# Editing a minibinder against a bacterial nucleotidyltransferase domain protein

Target sequence: MSRTALELTTEEWRAYRPIQKPSEPQAEERFGQAWEIACRAARLLRERFGATRVVIFGSLAHRTRFHPWSDIDLAAWGIPAAQFYRAVAAVTGLTPDFEVSLVDPEGCRPAVQESIEREGVDL

Starting binder: LDESFRLMLREIEEEVDFENLREVRNARFMVRKYMEFQQASEETLEAARKLERFLKARIEIVEERLRQ

Co-folded model of the target and the binder:
Amino acid sequence: MSRTALELTTEEWRAYRPIQKPSEPQAEERFGQAWEIACRAARLLRERFGATRVVIFGSLAHRTRFHPWSDIDLAAWGIPAAQFYRAVAAVTGLTPDFEVSLVDPEGCRPAVQESIEREGVDL
Amino acid sequence: LDESFRLMLREIEEEVDFENLREVRNARFMVRKYMEFQQASEETLEAARKLERFLKARIEIVEERLRQ
């Protein structure tokens, strides 16, 4: 494994697992777990990458649209463009239990920008 | 501007251990989400599509080896 500035720790990479197909855990319990993970991701983004604002959007922003295997979709401001992909890699590797994505609100597609603005919940 | 996208593609090509299933799966997920969410030039999108296809094929090969 190469030792570059983009290198994640071995543990961060190895934490990723295939999307788990739950055997019917309660959606309410999964929703709470997803919110907890989103808050962990927001702290990581602020502390390690200098994010000034973090927003949850997509299905997790609305309980009625959440499914047990919904992705956690985040947007973050304040991260330098040259470091943004490392922030993406860090939150993607945060937990094997959920797929966590991170969007750059300054470079995202218009439909995604609208979703963030209309539905986003600040963390 | 698609600078972060292009940097991510380059780092995957240079740094990912393509024999490691977790690393390849994470890389493919990242490429797919960038293509879904981020604006990019057609050149960058074409490179992303090629890399995603490569990563998908690598996942299948590594998964098959692990079953044996």
């Amino acid at each position: 494994m190469s030792r570059t500035a983009l290198e994640l720790t071995t543990e961060e990479w190895r934490a990723y697992r295939p999307i788990q197909k739950p055997s019917e855990p309660q959606a309410e319990e999964r929703f709470g777990q997803a919110w907890e993970i989103a808050c962990r991701a927001a702290r990581l983004l602020r502390e390690r990458f200098g994010a000034t604002r973090v927003v949850i959007f997509g299905s997790l922003a609305h309980r009625t649209r959440f499914h047990p295997w919904s992705d956690i979709d985040l947007a973050a401001w304040g991260i330098p463009a040259a470091q943004f992909y490392r922030a993406v890699a860090a939150v993607t590797g945060l937990t094997p239990d959920f797929e966590v994505s991170l969007v750059d609100p300054e470079g995202c597609r218009p439909a995604v920008q609208e979703s963030i603005e209309r539905e986003g919940v600040d963390l | 501007l698609d600078e972060s996208f292009r940097l991510m593609l380059r780092e995957i090509e240079e740094e990912v251990d393509f024999e490691n299933l977790r690393e390849v799966r994470n890389a493919r997920f990242m490429v797919r989400k960038y293509m879904e969410f981020q604006q990019a030039s057609e050149e960058t999108l074409e490179a992303a599509r090629k890399l995603e296809r490569f990563l998908k094929a690598r996942i299948e090969i590594v998964e098959e080896r692990l079953r044996q």

The binder's first helix rests on target Tyr85. Its second helix crosses target Val88, Ala89 and Thr92 and the stretch from Glu99 to Val103, and the following loop meets target Gly107, Cys108 and Arg109.

All structures and binding effects here are predicted, not measured. Each variant edits the working design, the best binder so far.

## Asn26→Arg

Q: True or false: Asn26→Arg would cost the binder some predicted binding.

A: False; predicted binding is retained. Asn26 only grazes target Thr92, while arginine lies against Thr92 and Gly93. The added contact brings no clear benefit, and the edit is dropped.

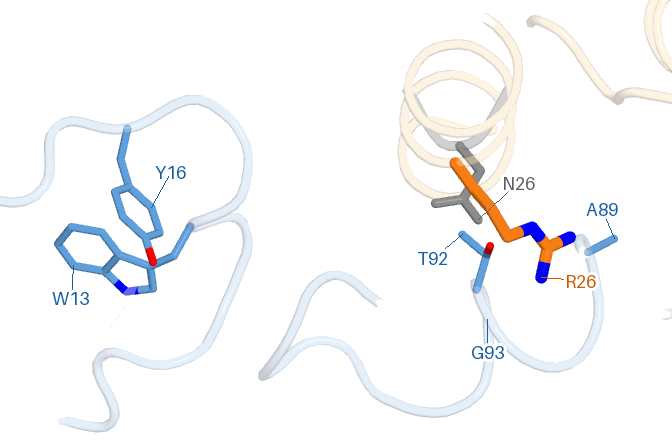
Asn26→Arg near target Thr92 and Gly93, with the old side chain gray, the new one orange and target residues blue. Each close-up shows one of several predicted models, with close polar atoms joined by dashes; the text counts only contacts that most of the models share.

## Phe29→Leu

Q: Statement: Phe29→Leu would impair modelled recognition of the target. True?

A: Not true; modelled recognition stays steady. Leucine loses target Val100 and Ser101 but keeps Thr92 and Glu99, so a smaller hydrophobic group may suffice. The working design keeps Phe29.

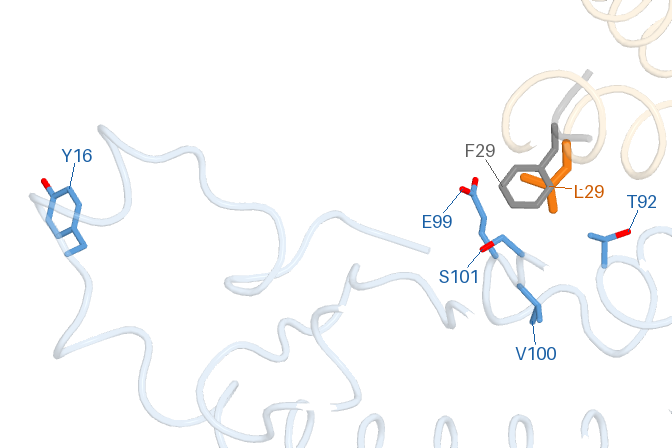
Phe29→Leu beside target Thr92, Glu99, Val100 and Ser101.

## Tyr34→Ile/Phe37→Tyr

Q: After Tyr34→Ile/Phe37→Tyr, how well does this binder bind?

A: Far less well, by prediction. Tyr34 normally touches target Val88, and Phe37 meets target Val103 and Val112. The variant cannot be placed reliably, so contacts cannot tell which edit matters.

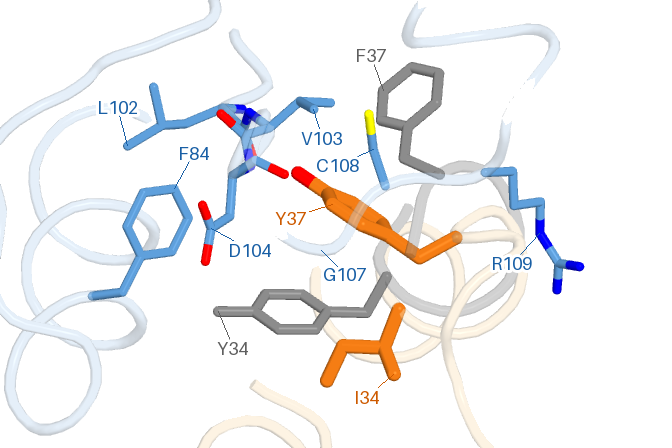
Tyr34→Ile/Phe37→Tyr overlaid on the earlier pose, near target Phe84, Val103 and Arg109.

## Gln38→Met/Gln39→Ile

Q: True or false: Gln38→Met/Gln39→Ile would cost some computed binding.

A: False; computed binding improves. Both glutamines give up hydrogen bonds to the target's Cys108 backbone. Met38 nestles against target Val103, Gly107 and Cys108 and bonds through its backbone to Arg109, while Ile39 preserves the backbone bond to target Gly107. Nonpolar packing seems to suit this patch, and both edits carry forward.

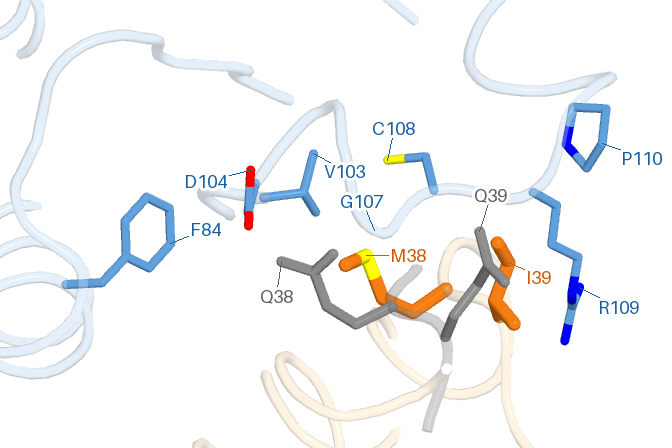
Gln38→Met/Gln39→Ile with target Val103, Gly107, Cys108 and Arg109.

## Phe29→Lys/Met38→Trp

Q: Statement: Phe29→Lys/Met38→Trp would impair predicted recognition. True?

A: True, predicted recognition suffers greatly. Phe29 covers target Asp71 and Glu99 through Ser101, whereas lysine merely brushes Glu99. Trp38 trades target Gly107, Cys108 and Arg109 for Phe84 and Asp104. Either change could contribute.

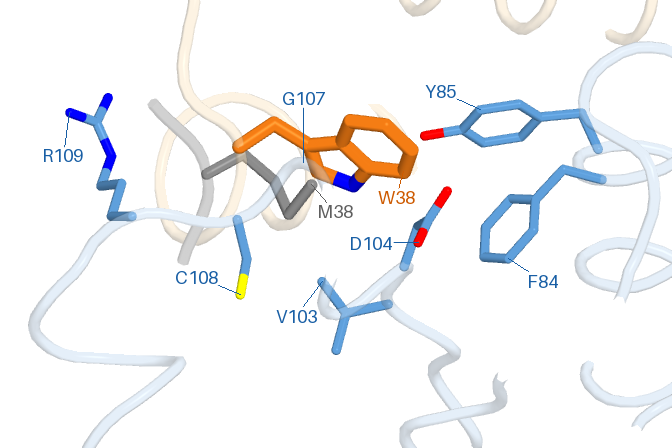
Met38→Trp among target Phe84, Val103 and Asp104.

## Met38→Ile

Q: After Met38→Ile, how well does this binder bind?

A: It is expected to bind less well. Isoleucine keeps methionine's packing partners but loses the backbone bond to target Arg109, and binder Ile39 loses packing against target Gly107. Branching near the backbone may fit this loop poorly.

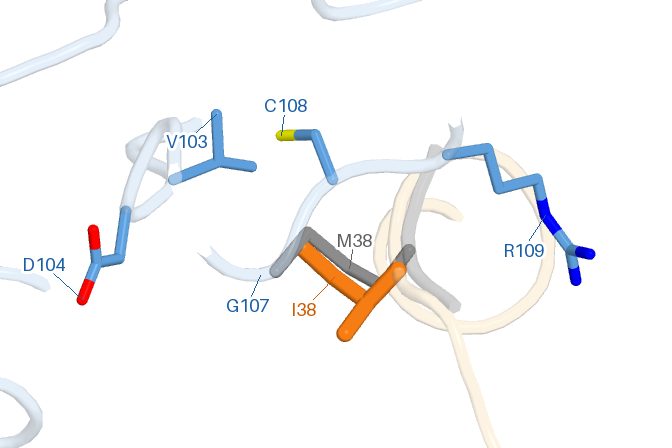
Met38→Ile beside target Val103, Gly107 and Cys108.

## Asn26→Leu/Met38→Trp

Q: True or false: Asn26→Leu/Met38→Trp would cost some modelled binding.

A: True, modelled binding falls. Leu26 still touches target Thr92. Trp38 keeps the bond to target Arg109 this time but again leaves Gly107 and Cys108, suggesting that its ring is too bulky, although it is not tested alone.

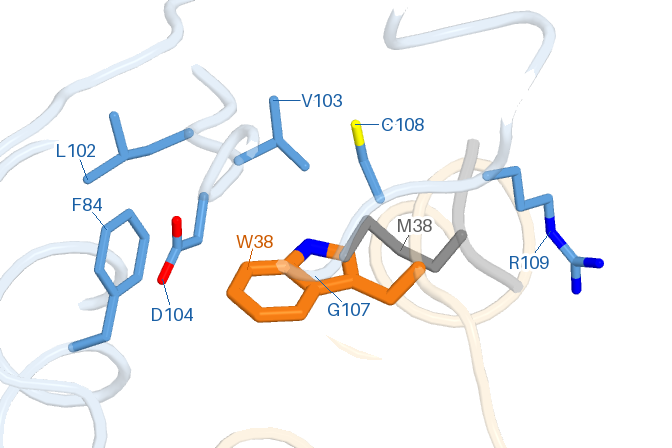
Met38→Trp near target Phe84, Asp104 and Arg109.

## Phe29→Asp/Ile39→Trp

Q: Statement: Phe29→Asp/Ile39→Trp would impair computed recognition. True?

A: True, computed recognition drops sharply. Asp29 holds none of phenylalanine's contacts, perhaps repelled by target Asp71 and Glu99. Trp39 keeps the backbone bond but loses isoleucine's packing along target Gly107 to Arg109.

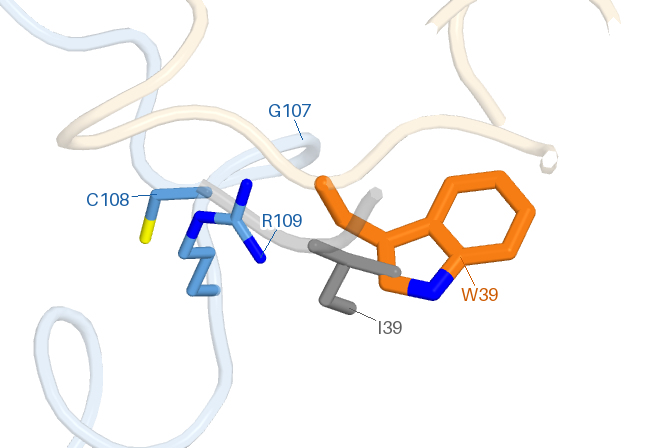
Ile39→Trp beside target Gly107, Cys108 and Arg109.

## Met35→Ile/Glu36→Lys

Q: After Met35→Ile/Glu36→Lys, how well does this binder bind?

A: About as well as before, by prediction. Both positions still bond to target Arg109 through their backbones, which may explain why even a charge reversal is tolerated. The pair is not adopted.

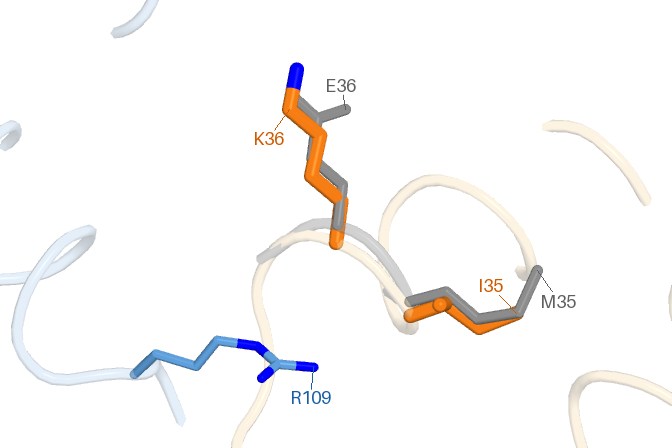
Met35→Ile/Glu36→Lys with target Arg109.

## Tyr34→Met/Met38→Phe

Q: True or false: Tyr34→Met/Met38→Phe would cost some predicted binding.

A: True, and the predicted loss is large. In the working design, Tyr34 bonds to the target's Leu102 backbone and, like Met38, touches target Val103. No dependable arrangement emerges for the variant, leaving the cause open.

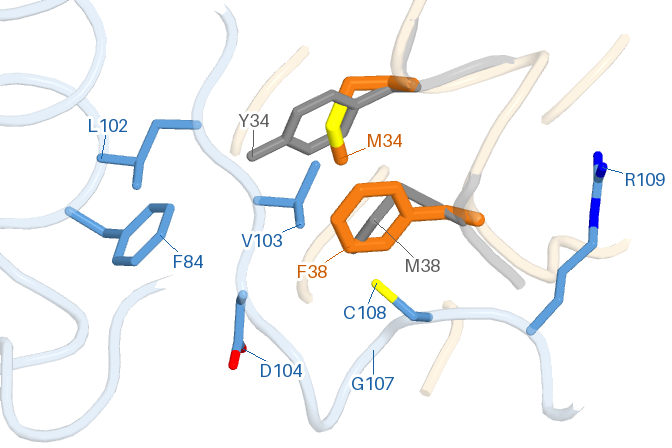
Tyr34→Met/Met38→Phe overlaid on the earlier pose, near target Leu102, Val103 and Cys108.

## Tyr34→His/Met35→Gln

Q: Statement: Tyr34→His/Met35→Gln would impair modelled recognition. True?

A: True, modelled recognition is impaired. His34 touches target Val88, giving up Val103 and the Leu102 bond, while Gln35 keeps the backbone bond to target Arg109. Histidine may lack tyrosine's reach, though either edit could matter.

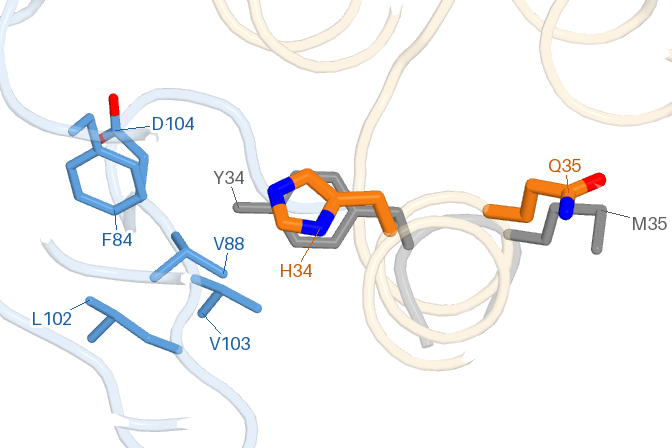
Tyr34→His/Met35→Gln near target Val88, Leu102 and Val103.

## Met8→Leu/Glu36→Asp

Q: After Met8→Leu/Glu36→Asp, how well does this binder bind?

A: It is expected to bind better. Leu8 keeps target Tyr85 but releases Val88, and Asp36 retains the backbone bond to target Arg109. Binder Asn26 gains a bond to the target's Thr92 backbone. These small shifts do not clearly explain the gain. Both edits carry forward.

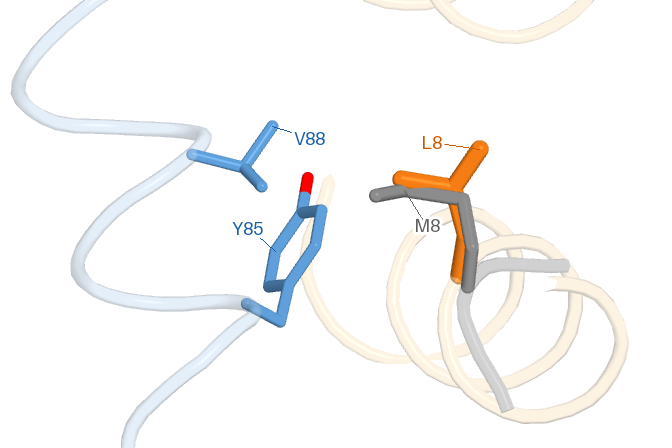
Met8→Leu beside target Tyr85 and Val88.

## Leu8→Asp/Phe29→Leu

Q: True or false: Leu8→Asp/Phe29→Leu would cost some computed binding.

A: True, computed binding falls steeply, and the variant's placement is uncertain. Since Leu29 is tolerated in the starting design, suspicion falls on putting a charge where Leu8 rests against target Tyr85.

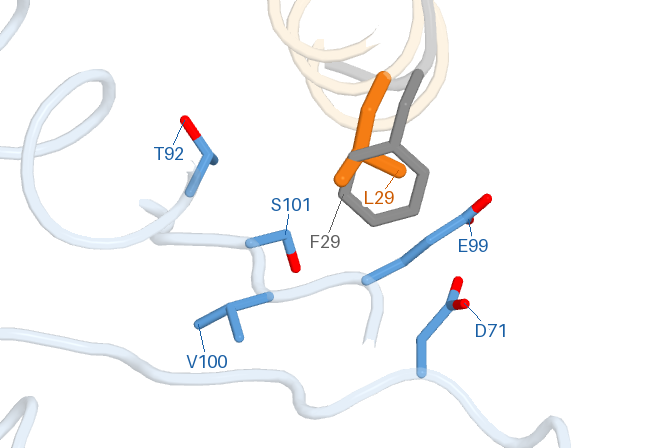
Phe29→Leu near target Asp71, Thr92 and Glu99.

## Met35→Ile

Q: Statement: Met35→Ile would impair predicted recognition. True?

A: Not true; predicted recognition improves. Position 35 still makes only its backbone bond to target Arg109, but distant binder Glu11 gains a salt bridge with target Arg86 and contact with Ala89, while a few other contacts lapse. The effect seems indirect and, given the neutral result alongside Lys36, may depend on context. Ile35 joins the working design.

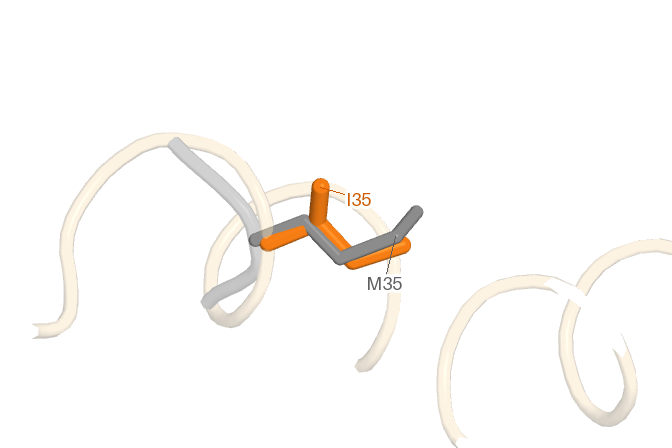
Met35→Ile, with the old binder overlaid on the new pose and no target residue near enough to draw.

## Phe29→Met/Phe37→Asp

Q: After Phe29→Met/Phe37→Asp, how well does this binder bind?

A: Much less well, as modelled. Met29 retains only target Thr92 and Glu99. Asp37 keeps its backbone bond but loses target Phe57, Asp73 and Val103. A short, charged group probably suits this largely hydrophobic patch poorly, though both edits shed contacts.

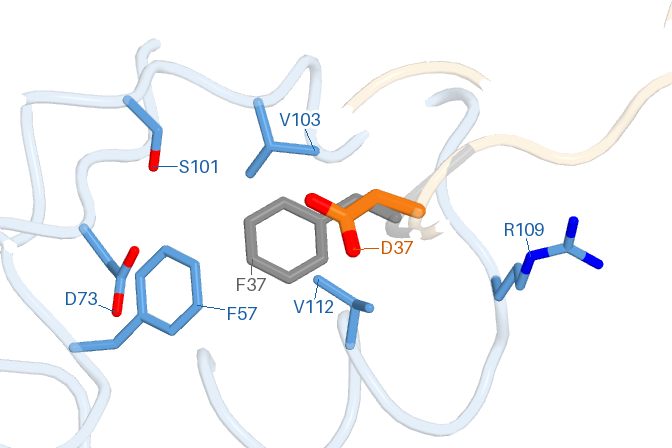
Phe37→Asp among target Phe57, Asp73, Val103 and Val112.

## Phe29→Lys/Ile35→Asp

Q: True or false: Phe29→Lys/Ile35→Asp would cost some predicted binding.

A: True, much predicted binding is lost. Lys29 keeps only target Glu99, so opposite charge seems a poor substitute for the ring's broad packing. Asp35 retains the backbone bond to target Arg109 but removes the helpful isoleucine.

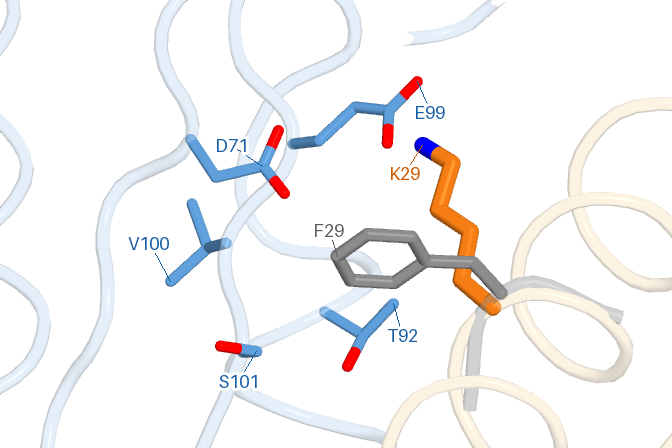
Phe29→Lys near target Asp71, Thr92 and Glu99.

## Glu11→Pro/Phe29→Gly

Q: Statement: Glu11→Pro/Phe29→Gly would impair computed recognition. True?

A: True, computed recognition is severely impaired. Pro11 keeps target Tyr85 but loses Ala89 and the Arg86 salt bridge, and Gly29 has no side chain to replace the ring's contacts. Both new residues also tend to destabilize helices.

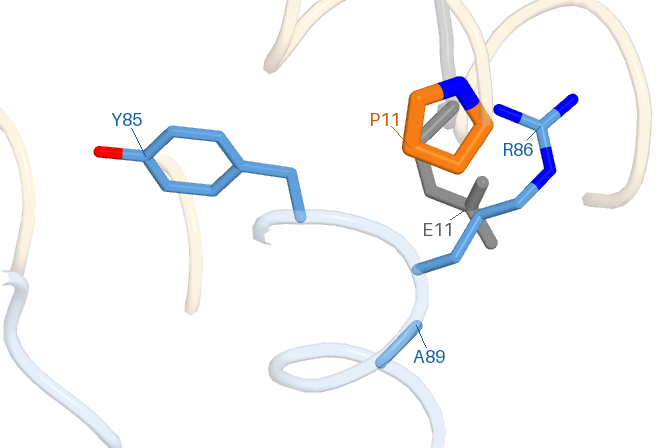
Glu11→Pro beside target Tyr85, Arg86 and Ala89.

## Leu8→Tyr

Q: After Leu8→Tyr, how well does this binder bind?

A: It is expected to bind far less well. Tyrosine adds target Val88 to the Tyr85 contact, but the binder shifts and its Glu11 loses target Arg86 and Ala89. The larger ring may push the helix out of place.

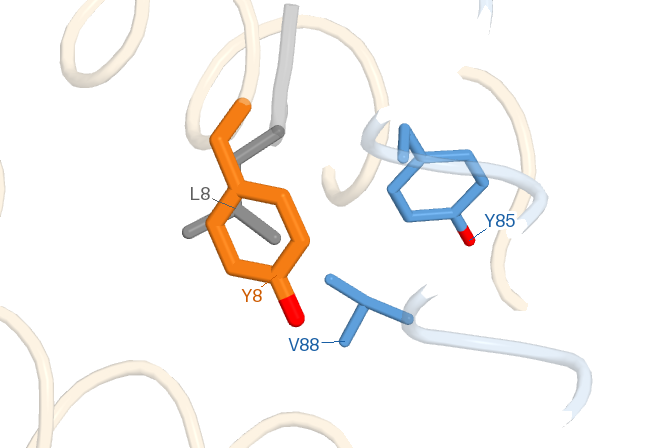
Leu8→Tyr beside target Tyr85 and Val88.

## What this target wants

The best design combines Met8→Leu/Met35→Ile/Glu36→Asp/Gln38→Met/Gln39→Ile. It is predicted to bind far better than the starting binder, with a confidently modelled interface.

Final binder: LDESFRLLLREIEEEVDFENLREVRNARFMVRKYIDFMIASEETLEAARKLERFLKARIEIVEERLRQ

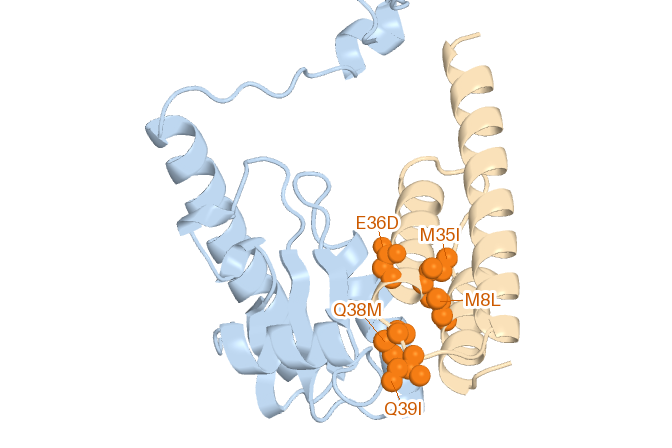
The final complex, with the target pale blue, the binder pale orange and the changed side chains as orange spheres.

On the binder's second helix, the predictions favor hydrophobic side chains at 29, against target Thr92 and Glu99 to Ser101, and at 37, against target Phe57, Val103 and Val112. Phenylalanine serves at both, with leucine tolerated at 29 in the starting design. Keeping Tyr34 is also favored, although 34 and 37 are only edited in pairs. Binder Met30 and Lys33, never edited, add packing and salt bridges respectively.

In the binder's loop, the predictions favor Met38 and Ile39 against target Gly107 and Cys108. Binder positions 35 to 37 hold target Arg109 through their backbones, with isoleucine preferred at 35. On the first helix, the favored arrangement sets Leu8 against target Tyr85 and Glu11 opposite target Arg86.

The predictions argue against tyrosine at binder position 8 and isoleucine at 38. Less directly, paired edits warn against charge at 8, 29 or 37, large rings at 38 or 39, and proline or glycine at helical contact positions.